Q: The target is the biotin carboxyl carrier protein of acetyl-CoA carboxylase, from Pseudomonadota.

Target sequence: MDLVKIKSLVDLVSESTITELEITEGEEKIKIVKSSNPSNQSIIPTALNSEVVLSGHDSAVKNIDNSYVVKAPMVGTFYRSSSPGASPFVHVGQAVKEGDTLCIIEAMKLLNEIESEKTGIIKEILVENGAPIEYGQHLFIID

Starting minibinder: SRIAMLVFRIYAYEFLYRIADRNMEYDKANGGKYTKDYEDLLKEIQAKGKKAIKELYKEEKRAAQ

All structures and binding effects discussed here are computed, not measured in a laboratory.

The first trial makes Y13E and F15L in the binder. Y13 lies against target V13, S14 and M108, and F15 against target I30 and I32. What happens?

A: Predicted binding is weaker, so the starting design remains the template, the best design so far. L15 keeps both isoleucine contacts, but E13 only grazes the target. A charged side chain probably replaces the ring poorly between valine and methionine, though F15L may contribute.

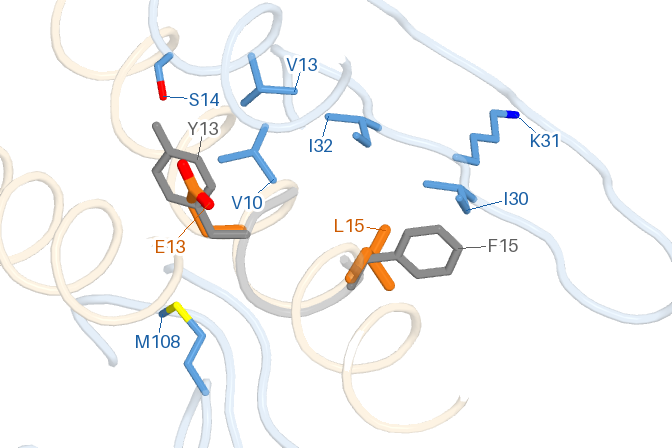
Y13E and F15L, with old side chains in gray, new ones in orange, and target residues including V13, I30, I32 and M108 in blue. The close-ups each come from a single predicted structure, whose polar contacts are dashed; the text follows the consensus of the predictions, so the two can differ.

Q: Binder Y11 touches target K34 and V75, while L41 meets target L3, I6 and K7. What do Y11K and L41W do?

A: Computed binding is about level, and the template stays. K11 forms a salt bridge with target E134 and touches I32, while W41 trades target I6 for V10. Contacts lost by binder M5, F8 and F15 may offset the gains.

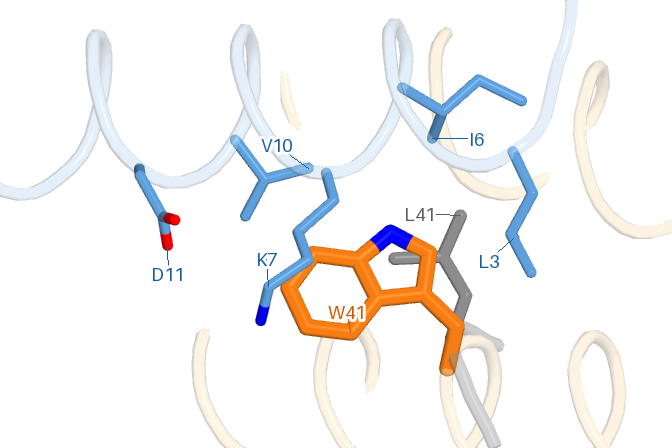
L41W beside target L3, I6, K7 and V10.

Q: What about D37M and L41Q? Both original residues sit in the binder's second helix and share target L3.

A: The pair is computed to be unfavorable and is dropped. M37 has no stable contact, Q41 scarcely reaches target L3, and the binder shifts. Polar glutamine plausibly covers this hydrophobic face of the target helix less well than leucine.

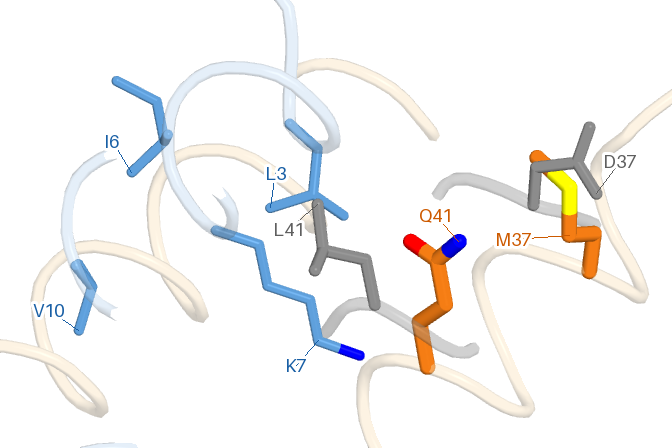
L41Q and D37M with target L3, I6, K7 and V10.

Q: Binder A20, in the first helix, touches target I6. How does A20Y fare alongside D37I?

A: Computed binding goes down, so neither is kept. Y20 still meets target I6 and I37 meets L3, but the binder moves, losing contacts with target T17, I18 and T19. The tyrosine may need more room than the alanine site offers.

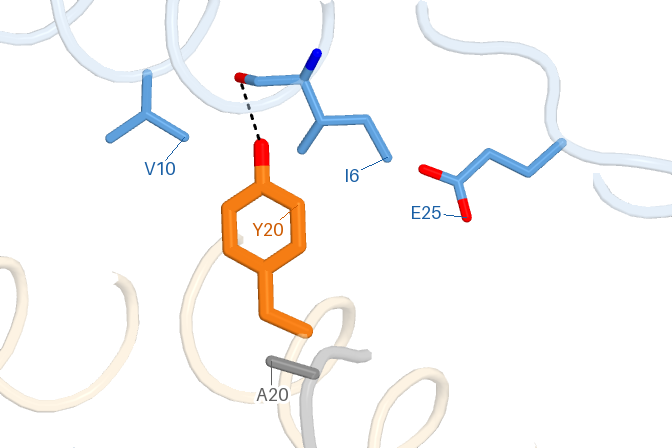
A20Y near target I6, V10 and E25.

Q: Binder Q46, in the second helix, hydrogen-bonds to the backbone of target M108 and rests against M108 and L110. What if Q46W is paired with F15L?

A: Predicted binding is much weaker, and the template stands. The binder cannot be placed reliably, so its new contacts are unknown. Replacing a backbone-bonding amide with a bulky ring is a plausible cause, though Q46W is not isolated.

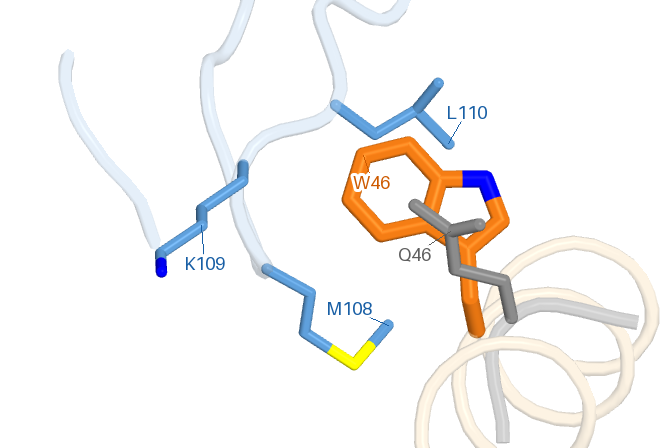
Q46W with target M108, K109 and L110.

Q: M5E and I53N change binder residues that touch target T17 and M74, respectively. What is the result?

A: The design is about equal by the score and is not adopted. E5 forms a salt bridge with target K34, and N53 still touches target M74. Binder R9 loses its hold on target S14, perhaps cancelling the benefit.

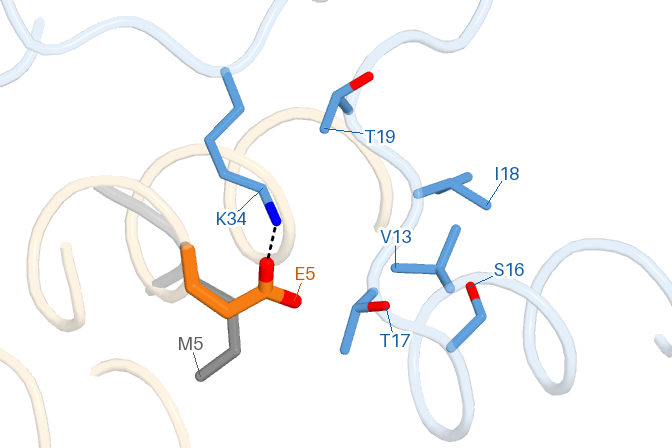
M5E near target T17, T19 and K34.

Q: D37A shortens the residue beside target L3, and Q65E changes the binder's tip, which has no steady contact. Does either matter?

A: Predicted binding is essentially unchanged, as is the template. A37 only brushes target L3 and E65 finds no partner, suggesting that the contact at position 37 contributes little.

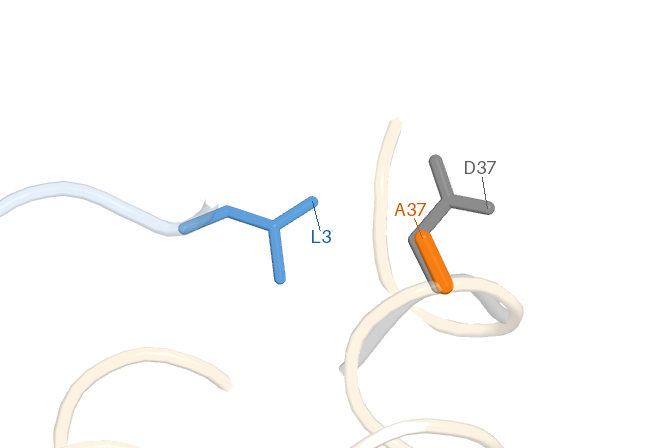
D37A beside target L3.

Q: Binder V7 leans on target Y135. What comes of V7F with Q46D, at the site bonded to target M108?

A: This is computed to be strongly unfavorable and is discarded. No dependable bound arrangement emerges. Aspartate is shorter than glutamine and lacks its hydrogen-bond donor. Both trials replacing Q46 end this way, which implicates that residue, although each includes another mutation.

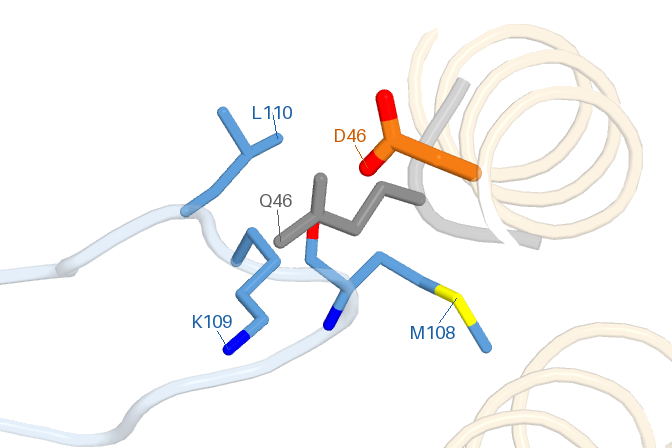
Q46D with target M108, K109 and L110.

Q: In the first helix, F8 contacts target V13, I18 through L21, and I32. Binder R9 hydrogen-bonds to the backbone of target V13, S14 and S16. What do F8M and R9K give?

A: Computed binding goes up, and this becomes the template. M8 retains target I18 and I32, while K9 touches V13 and bonds to the S14 backbone. Binder Y11 gains target Y135, and F15 gains target I23 and E28. The slimmer side chains may let the helix settle better, but their effects cannot be separated.

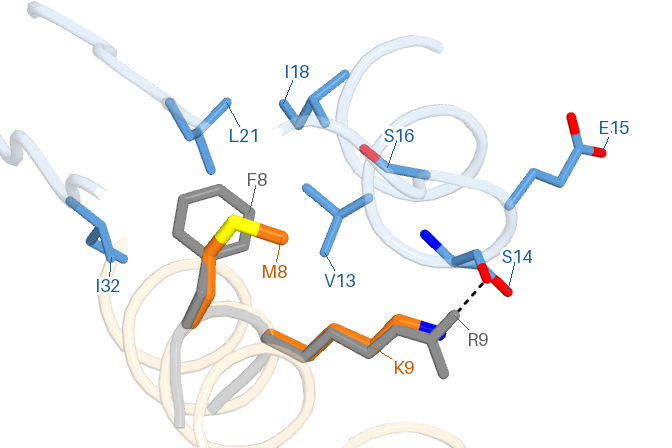
F8M and R9K among target V13, S14, S16, I18 and I32.

Q: Binder Y11 now touches target I32, V75 and Y135, hydrogen-bonding to the Y135 backbone. L16 meets target L9, V10 and I23. How about Y11F and L16F?

A: The pair is inferior by the score and is set aside. F11 keeps target I32 and V75 but loses Y135, while F16 keeps L9 and V10 but loses I23. Removing the tyrosine hydroxyl, and its hydrogen bond, is a likely cost.

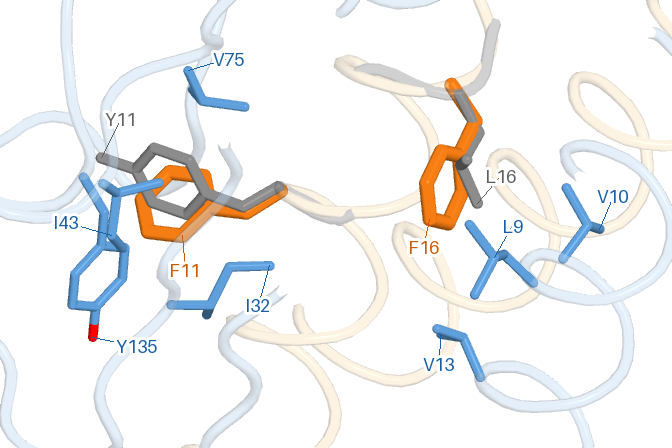
Y11F and L16F with target L9, V10, I32, V75 and Y135.

Q: Binder E14 touches target A107 and bonds to the M108 backbone. What happens with E14G, plus D37P beside target L3?

A: Predicted binding is weaker, so the template holds. P37 still meets target L3, but G14 hardly reaches M108. The lost hydrogen bond probably matters, and both glycine and proline can destabilize helices.

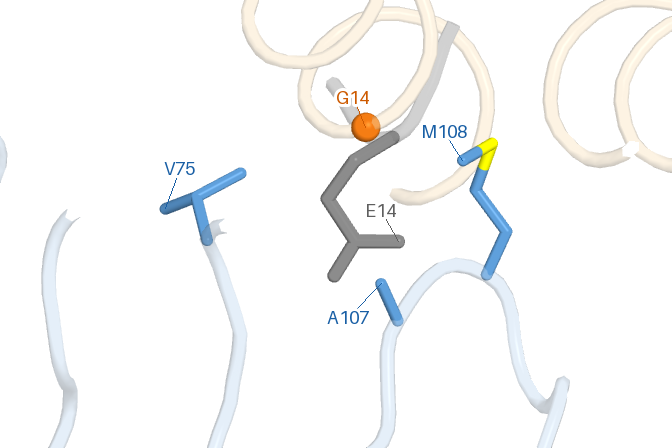
E14G near target V75, A107 and M108.

Q: L16V changes the leucine facing target L9, V10 and I23, and K50G removes a side chain that skims target L110. Is there an effect?

A: Computed binding hardly moves, and neither is carried forward. V16 retains only target L9. Gains elsewhere, including a salt bridge from binder K48 to target D11, may compensate.

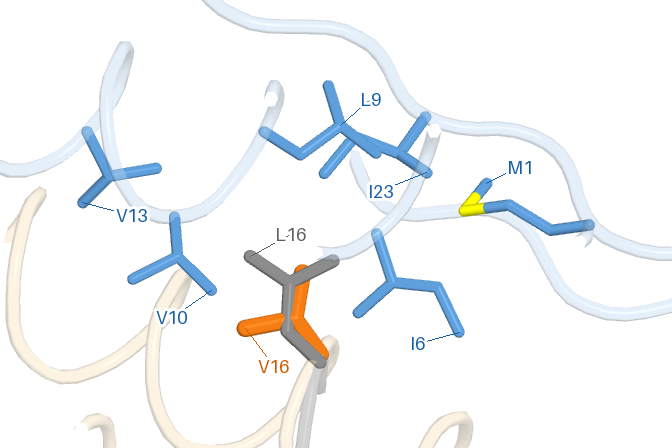
L16V facing target L9, V10 and I23.

Q: Binder Y17 lies across target M108 and K109, and R22 forms a salt bridge with target E28. What do Y17N and R22H do?

A: Computed binding goes down sharply, and both are dropped. N17 keeps only target M108, H22 has no lasting contact, and binder Q46 loses its backbone hydrogen bond. Loosening the grip around target M108 and losing the salt bridge could both contribute.

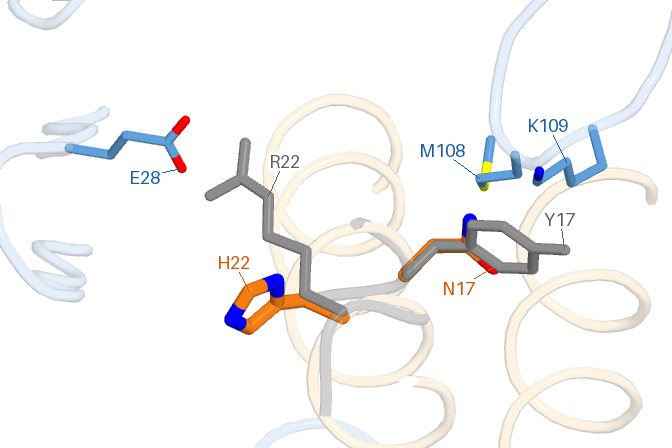
Y17N and R22H with target E28, M108 and K109.

Q: Binder A12 touches target V13, while L56 just reaches target P73 and Y135. What about A12T and L56Q?

A: They are computed to be roughly neutral, leaving the template as it is. T12 adds target L21, and Q56 bonds to the target's P73 backbone. That bond may only repay the cost of taking a polar group out of water.

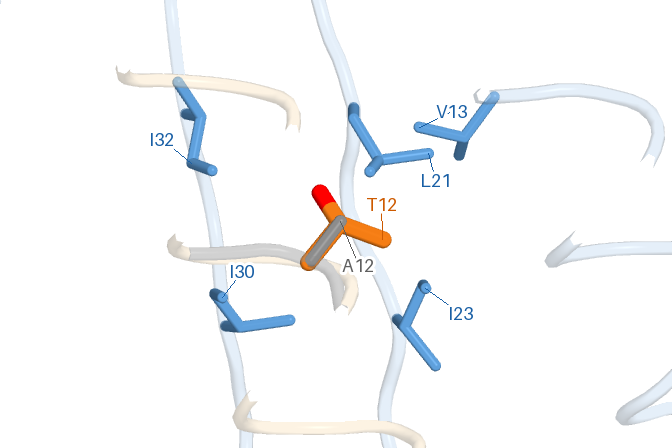
A12T near target V13, L21 and I32.

Q: Binder Y57, in the second helix, rests on target P73. How does Y57L fare with L16F, at the site facing target L9, V10 and I23?

A: Predicted binding is stronger, and both enter the template. F16 keeps those partners, L57 keeps target P73, and binder I19 gains target M1 and E28. The ring may fill its hydrophobic site better, although Y57L could be responsible. This also points toward Y11F as the liability in the earlier L16F pairing.

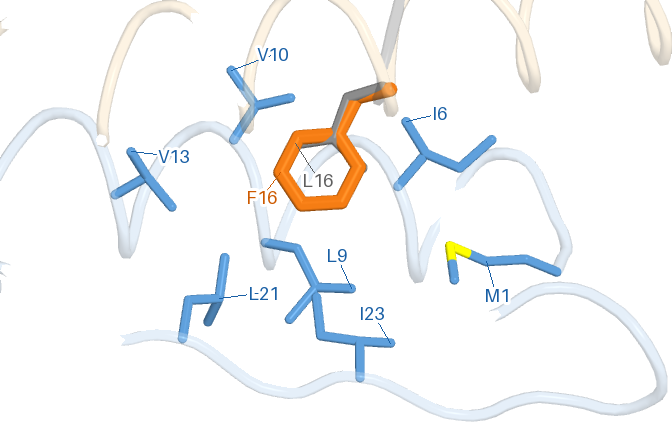
L16F among target L9, V10, V13 and I23.

Q: A52V and K58R change second-helix residues with no steady target contact. What do the predictions say?

A: The design is superior by the score and becomes the template. Neither new residue contacts the target steadily, so direct contacts do not explain this. Elsewhere, binder M8, I10 and F16 gain target I18, M74 and V13, respectively, perhaps through an adjustment between the binder's helices.

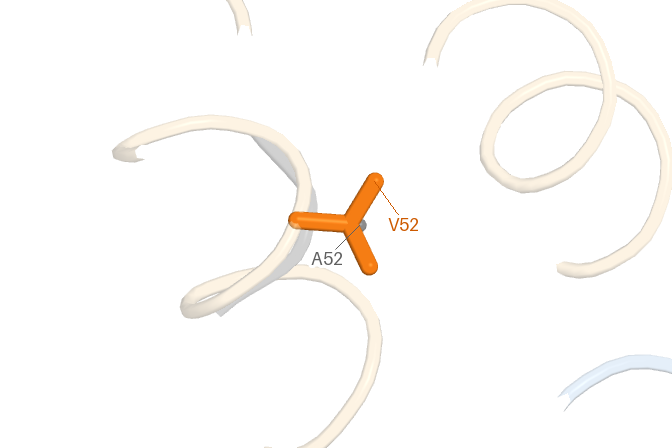
A52V, with no target residue close enough to be drawn.

Q: Binder E14 still holds target A107 and the M108 backbone, and F15 now touches target K29 and I30. What follows from E14F and F15V?

A: The pair is computed to be unfavorable and is not kept. F14 touches target V75 and A107 without the backbone bond, and V15 keeps only target I30. Binder Y11 also loses its hydrogen bonds to target E134 and Y135. The added hydrophobic contact apparently cannot replace these interactions.

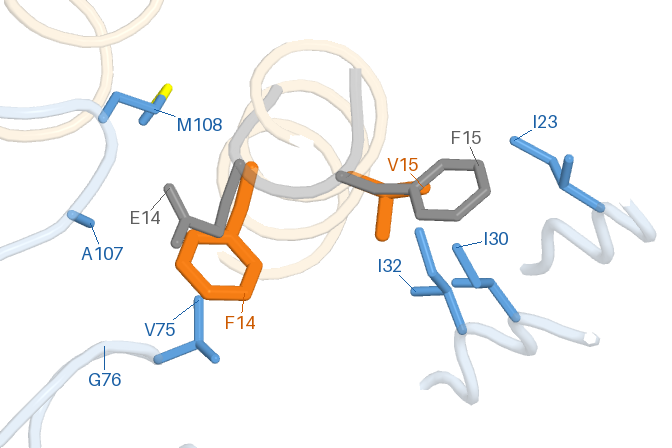
E14F and F15V with target I30, V75, A107 and M108.

Q: Which design is best overall?

A: It is the template carrying F8M, R9K, L16F, A52V, Y57L and K58R, whose predicted binding is much stronger than the starting design's.

Final sequence: SRIAMLVMKIYAYEFFYRIADRNMEYDKANGGKYTKDYEDLLKEIQAKGKKVIKELLREEKRAAQ

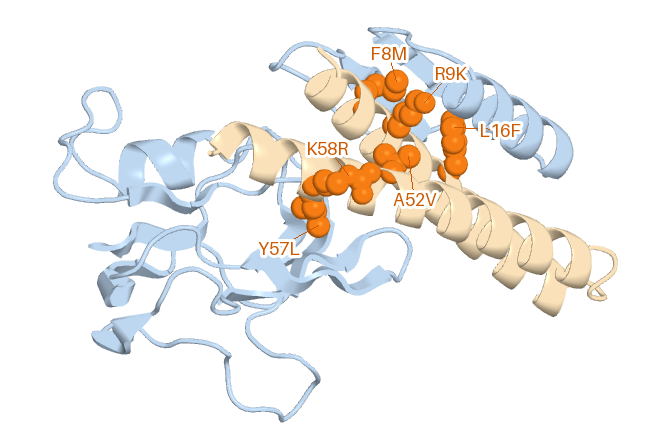
The final complex, with the target in pale blue, the binder in pale orange, and side chains that differ from the start as orange spheres.

Q: What does this target want from a binder?

A: The predictions favor hydrophobic cover for the target's N-terminal helix and nearby strands. Binder M8 meets target V13, I18 and I32, F16 meets L9, V10, V13 and I23, and L41 meets L3, I6 and K7. Binder tyrosines 13 and 17 lie against target M108. Size alone is a poor guide, since the best design has a smaller side chain at 8 and a larger one at 16.

They also favor polar groups that reach the target's backbone: binder E14 and Q46 to M108, Y11 to Y135, and K9 to S14. Binder R22 adds a positive charge opposite target E28. Binder positions 5, 53 and 56 appear more tolerant, and lysine at 11 can find another partner in target E134.

Because the mutations come in pairs, individual preferences remain inferences. With that caution, the predictions favor keeping Q46, E14, Y17 and R22, and avoiding glutamate at 13, glutamine at 41, phenylalanine at 11, a bulky ring at 20, and helix breakers at 14 and 37. They also favor keeping F15, since computed binding goes down in every trial that shrinks it.